Nanobody mutants against Replication protein RepA

The target is Replication protein RepA from Candidatus Lokiarchaeota archaeon.

Target sequence: MEENRDNQKISAKRVMIKDLKKMEIGSQVQITGFVKGNIEEEKILLDDRTGEITIDIKKLKFPFKTDDLINVFAKVKPTMEGEKKLEAIFFQDMSNLNFDHFQKLYDVKKELTK

Starting nanobody, numbered sequentially along the chain: QVQLQESGGGLVQAGGSLRLSCAASGRTSNLYRMGWFRQAPGKEREFVATIILRSGRTYYTDSVKGRFTISRDNAKNTVYLQMNSLKPDDTAVYYCAAVEVAPEDEEYLSITYYWGQGTQVTVSS

All structures here are predicted, and every effect on binding is computed from them rather than measured.

Mutant 1. Leu109Asn, in CDR3, is predicted to bind tighter than the starting baseline. Leucine makes a backbone hydrogen bond with target Ala12 and rests against target Gln30 and Phe73. Asparagine keeps all of this and adds a hydrogen bond to Gln30, so a small amide probably suits this partly polar site. Binder Glu107 also gains a salt bridge to target Lys13. The mutant becomes the baseline.

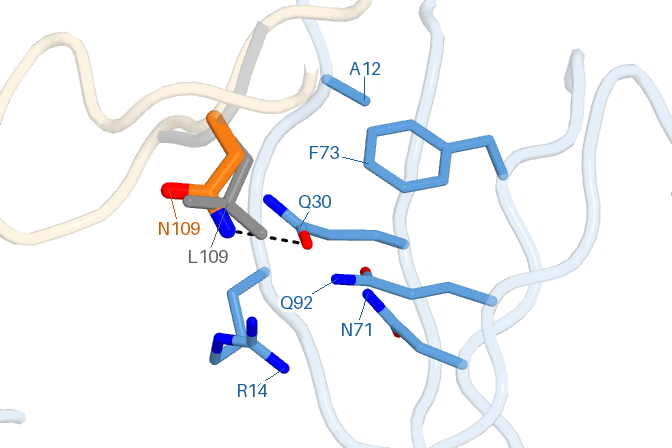
Leu109Asn near target Ala12, Gln30 and Phe73, with the old side chain in gray, the new one in orange and target residues in blue. Each close-up shows one of several predicted models, with close polar atoms joined by dashes; a bond that most other predictions lack is treated as absent in the text.

Mutant 2. For Tyr59Trp, in CDR2, our model estimates essentially no change in binding. Tyrosine lies against Pro63 in a target loop, and tryptophan does the same. Either aromatic face can cover a proline ring, and the larger one apparently adds little here. The baseline keeps Tyr59.

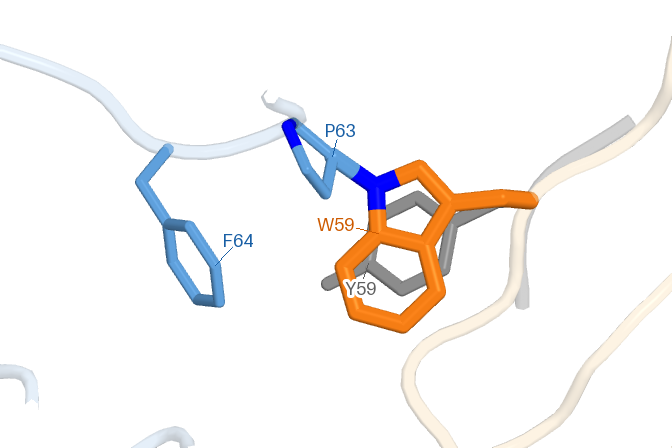
Tyr59Trp beside target Pro63 and Phe64.

Mutant 3. Computationally, the binder carrying Tyr59Phe binds comparably to the baseline. Phenylalanine preserves the contact with target Pro63 without the tyrosine hydroxyl, which suggests that the ring is the useful part of this side chain. Tyr59 stays again.

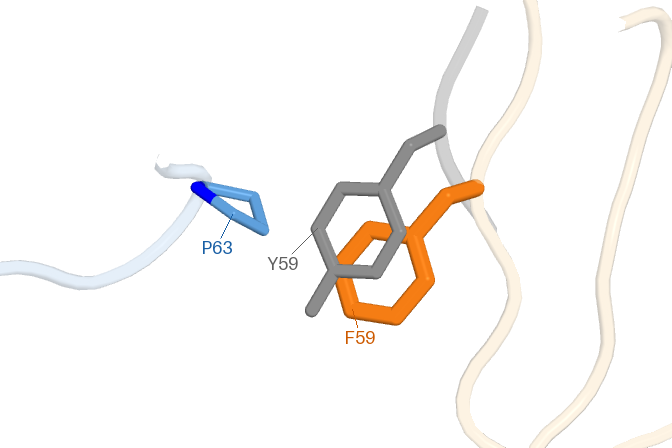
Tyr59Phe beside target Pro63.

Mutant 4. With Val101Ile in CDR3, the nanobody is predicted to associate with the target more readily than the baseline does. Valine touches target Phe73, Phe90 and Gln92. Isoleucine touches Phe90 and Gln92 but not Phe73, and the salt bridge from binder Glu107 to target Lys13 disappears. The extra methylene may fit this largely aromatic surface more snugly, but the contacts do not explain the gain. Ile101 is carried forward.

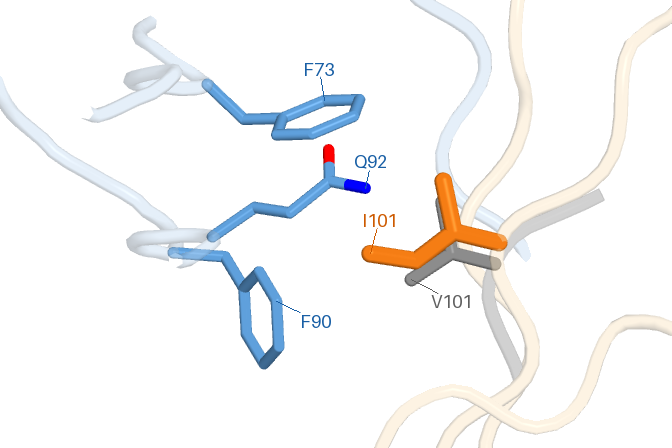
Val101Ile with target Phe73, Phe90 and Gln92.

Mutant 5. Asn109Lys pushes predicted binding downward. Lysine keeps the backbone bond to target Ala12 and still lies against Gln30 and Phe73, but it trades the hydrogen bond to Gln30 for one to target Gln92. It also brings a positive charge close to target Arg14, and that repulsion probably outweighs the new bond. Elsewhere, binder Arg57 loses its hydrogen bond to the backbone of target Pro63. The baseline keeps Asn109.

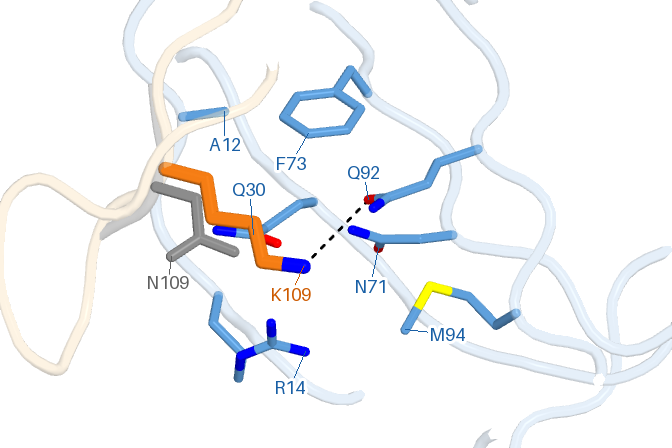
Asn109Lys among target Ala12, Arg14, Gln30, Phe73 and Gln92.

Mutant 6. Set against the baseline, the CDR1 mutant Tyr32His is expected to bind far more weakly. Tyrosine lies across target Phe90 and Gln92 and hydrogen bonds to the backbone of target Asp93. Histidine retains only the Phe90 contact, probably because it is too short to reach the rest. The bond from binder Arg57 to target Pro63 is lost here too. Tyr32 stays.

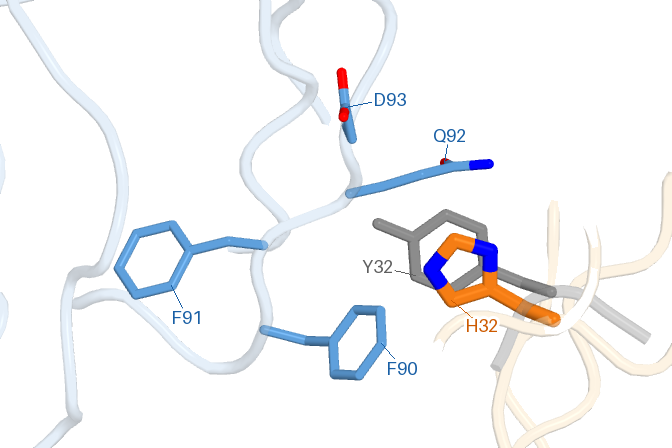
Tyr32His beside target Phe90, Gln92 and Asp93.

Mutant 7. Our model estimates that Ser110Lys, in CDR3, diminishes binding. Serine sits against target Lys9, whereas lysine only grazes Lys9, Ile10 and Ser11. Binder Glu104 loses its salt bridge to Lys9, so the long cationic side chain may unsettle that pairing. New contacts from binder Glu107 to target Lys13 and from binder Ile111 to target Ile10 apparently do not compensate. The baseline keeps Ser110.

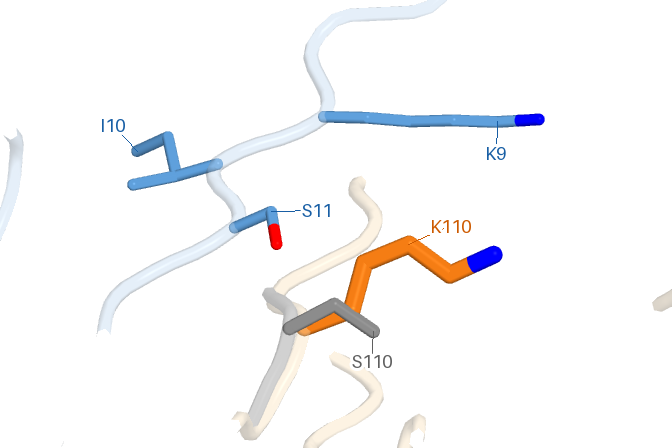
Ser110Lys along target Lys9, Ile10 and Ser11.

Mutant 8. The binder carrying Arg33Asn, in CDR1, compares favorably with the baseline in computed binding. Arginine leans on target Phe90, while asparagine hardly reaches it. Binder Arg57 loses its bond to the target Pro63 backbone, and framework Trp115 loses contact with target Arg5. These losses do not account for an improvement. One possibility is that shedding a bulky, charged side chain lets its neighbors settle better around Phe90. Asn33 joins the baseline.

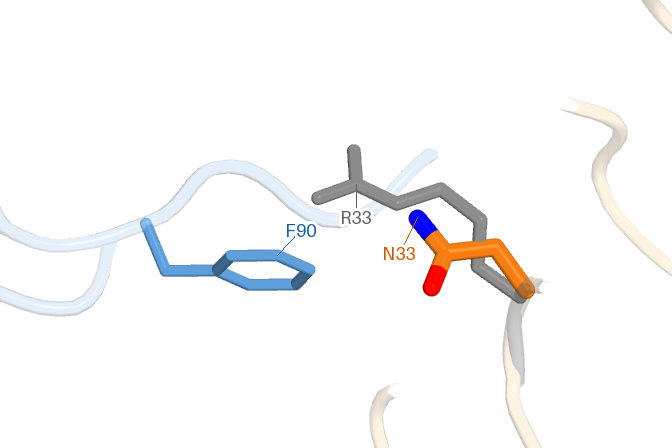
Arg33Asn next to target Phe90.

Mutant 9. With Glu104Arg in CDR3, the modelled complex forms less readily than the baseline complex. Glutamate makes a salt bridge with target Lys9 and a hydrogen bond to target Ser11. Arginine loses both and puts a like charge beside Lys9, which probably turns attraction into repulsion. Binder Ser110 picks up a bond to Ser11 and binder Glu107 pairs with target Lys13, but Glu104 remains the preferred residue and is kept.

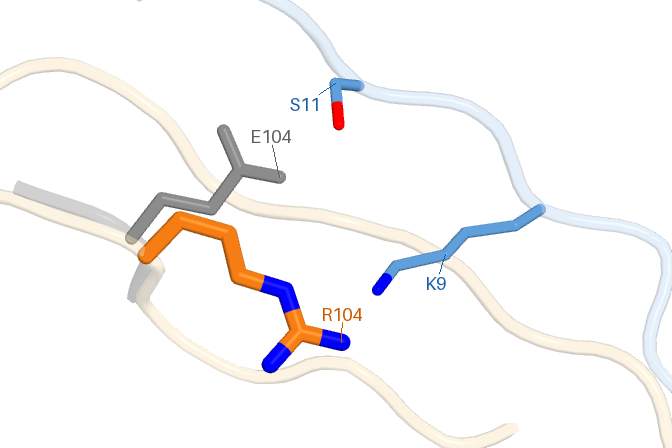
Glu104Arg near target Lys9 and Ser11.

Mutant 10. Together, the CDR3 mutations Val99Met, Tyr108Arg and Asn109Leu push predicted binding sharply downward. Met99 touches target Phe90 as valine does. Arg108 keeps the tyrosine's contacts with target Ala12 and Lys13 and adds a hydrogen bond to Ser11, though it brings positive charge to an already basic strand. Leu109 gives up the hydrogen bond to target Gln30, undoing mutant 1.

Binder Glu107 gains its bridge to Lys13, but Ile101 leaves Phe90, and the salt bridges from binder Glu104 and Glu106 to target Lys9 and Lys109, respectively, both break. The drop cannot be assigned to any one mutation, and none is kept.

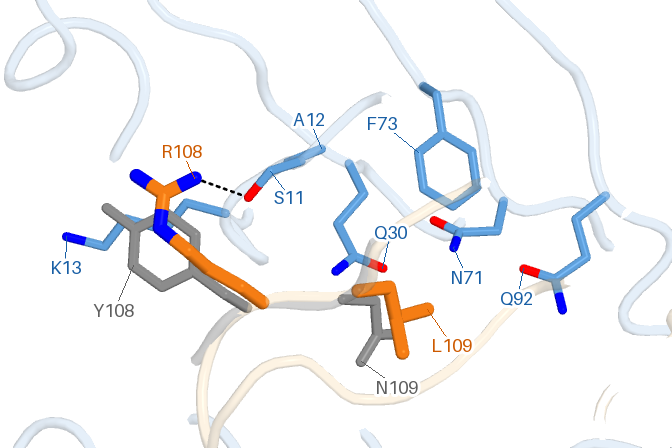
Tyr108Arg and Asn109Leu with target Ser11, Ala12, Lys13, Gln30 and Phe73.

Mutant 11. The CDR3 mutant Ile111Met and the baseline are predicted to bind about equally. Both residues make a backbone hydrogen bond with target Ile10 and nestle against target Phe73 and Phe90. The longer, flexible methionine also lies against Ile10 and reaches target Ile89, while binder Asn109 loses touch with Phe73. These changes may offset each other, and the site seems to accept either hydrophobic side chain. The baseline keeps Ile111.

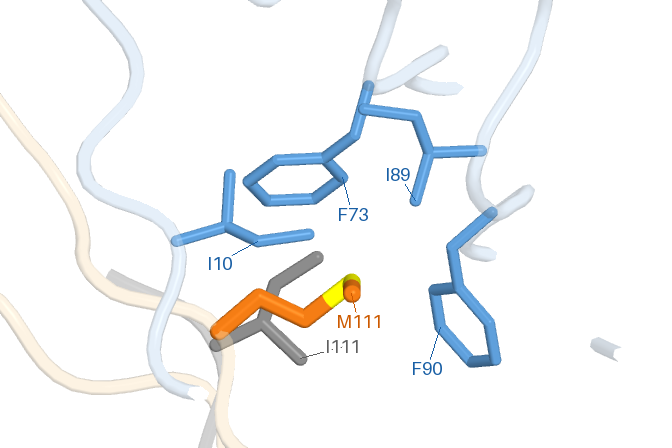
Ile111Met among target Ile10, Phe73, Ile89 and Phe90.

Mutant 12. For Tyr59Pro, Glu104Val and Asn109Arg combined, our model estimates greatly diminished binding. Pro59 still meets target Pro63, but without an aromatic face. Val104 loses the salt bridge to target Lys9 and only brushes Ser11. Arg109 loses the hydrogen bond to target Gln30 and places its charge near target Arg14.

Binder Arg57 gains contact with target Phe64, and binder Asp62 and Glu107 form salt bridges with target Lys61 and Lys13, respectively. The losses echo mutants 5 and 9, although the share of each mutation is unknown. The baseline is unchanged.

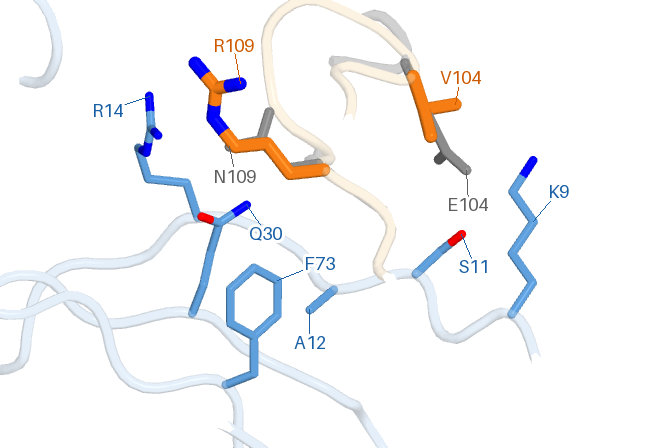
Glu104Val and Asn109Arg with target Lys9, Ser11, Arg14 and Gln30.

Mutant 13. Computationally, Glu106Asp in CDR3 leaves binding comparable to the baseline. Glutamate meets Lys109, in a target helix, through a salt bridge, a hydrogen bond involving the backbone and side-by-side contact. The shorter aspartate stays against the lysine but loses those polar bonds. They therefore seem to contribute little, perhaps because water competes for them. Glu106 stays.

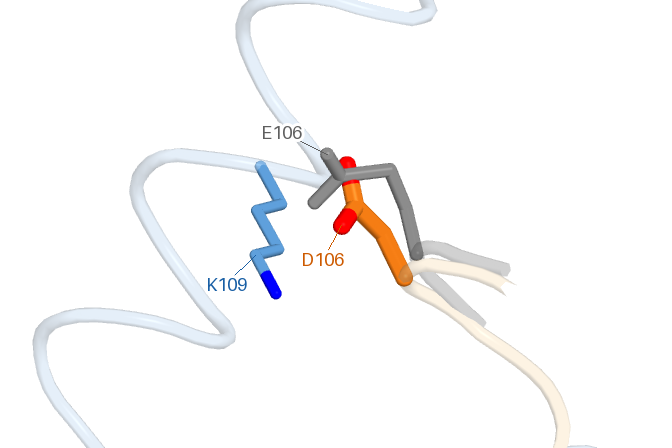
Glu106Asp beside target Lys109.

Mutant 14. With Tyr32Arg, Arg57Tyr and Glu106Phe, the nanobody is expected to associate far less readily than the baseline. Arg32 just skims target Gln92, losing the Phe90 contact and the bond to the Asp93 backbone. In the current baseline, binder Arg57 forms salt bridges with target Asp68 and Asp93, and Tyr57 exchanges these for contact with target Pro63. Phe106 stays against target Lys109 without the salt bridge, and its backbone bonds to target Arg14 instead.

Binder Tyr59 gains contact with target Lys61, while binder Glu107 slips off target Lys13. Mutant 6 makes the loss of Tyr32 a likely contributor, but the three effects are not separated. None is carried forward.

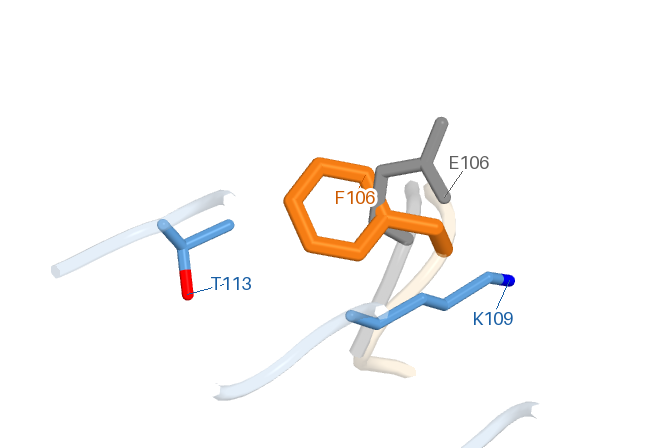
Glu106Phe near target Lys109 and Thr113.

Mutant 15. Tyr32Phe pushes computed binding steeply downward. Phenylalanine keeps the ring contacts with target Phe90 and Gln92, so the only interaction that goes is the hydrogen bond to the target Asp93 backbone. This points to the hydroxyl as a key anchor, and histidine and arginine lose the same bond. Removing a tyrosine hydroxyl thus has a very different effect here than at binder position 59. The baseline keeps Tyr32.

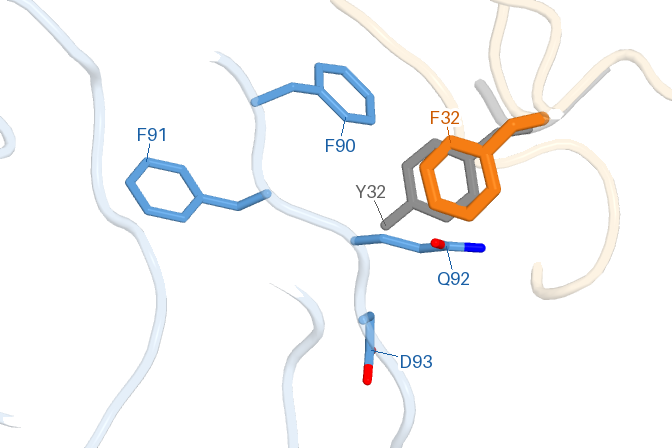
Tyr32Phe beside target Phe90, Gln92 and Asp93.

Mutant 16. Tyr59Trp, Ile111Met and Tyr113Arg together give a mutant predicted to bind tighter than the baseline. Trp59 now covers target Phe64 as well as Pro63. Met111 keeps its backbone bond to target Ile10 and its contacts with Phe73 and Phe90, and also lies against Ile10. Arg113, in CDR3, preserves the tyrosine's backbone bond to target Gln8.

Binder Arg57 and Thr112 gain contact with target Phe64 and Lys9, respectively, while binder Glu106 loses its salt bridge and Asn109 leaves Phe73. Tyr59Trp and Ile111Met are each neutral alone, the former on an earlier baseline, and Tyr113Arg is never tested alone. The gain could come from Arg113 or from the combination. All three are kept.

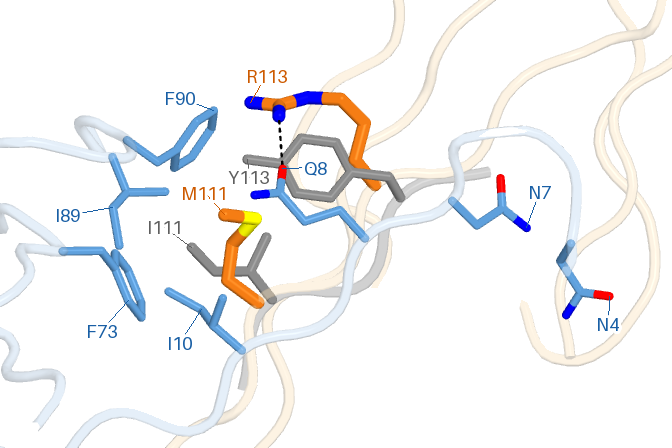
Ile111Met and Tyr113Arg with target Gln8, Ile10, Phe73 and Phe90.

Mutant 16 is the best design overall, carrying Arg33Asn, Tyr59Trp, Val101Ile, Leu109Asn, Ile111Met and Tyr113Arg. Its interface is modelled with confidence, and it is predicted to bind far better than the starting nanobody.

Final sequence: QVQLQESGGGLVQAGGSLRLSCAASGRTSNLYNMGWFRQAPGKEREFVATIILRSGRTWYTDSVKGRFTISRDNAKNTVYLQMNSLKPDDTAVYYCAAVEIAPEDEEYNSMTRYWGQGTQVTVSS

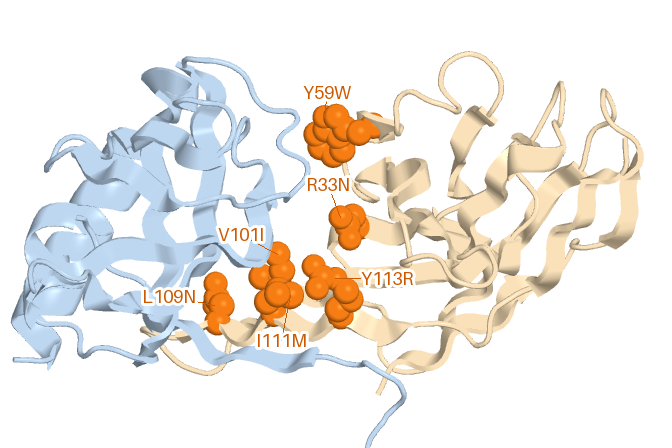
The final complex, with the target in pale blue, the binder in pale orange and side chains that differ from the start as orange spheres.

The predictions favor a binder whose CDR3 runs along the target strand from Gln8 to Arg14, held by backbone hydrogen bonds from binder positions 107, 109, 111 and 113. Around target Phe73 and Phe90 they favor hydrophobic side chains: isoleucine over valine at 101, and isoleucine or methionine at 111. Binder position 32 calls for tyrosine, whose ring covers Phe90 and whose hydroxyl reaches the Asp93 backbone. Position 109 does best with a small neutral amide that bonds to target Gln30, and position 33 with asparagine over arginine. Any of the tested aromatics serves at 59, against target Pro63.

Charge should apparently complement the local surface. The predictions favor glutamate at binder 104, near target Lys9 and Ser11, and the best design keeps Arg57 facing target Asp68 and Asp93, though that residue is never varied alone. They argue against replacing Tyr32 and against positive charge at binder 104, 109 or 110, near target Lys9 and Arg14. Extra contacts alone are a poor guide, since the salt bridge from binder Glu107 to target Lys13 appears in mutants with both stronger and weaker predicted binding.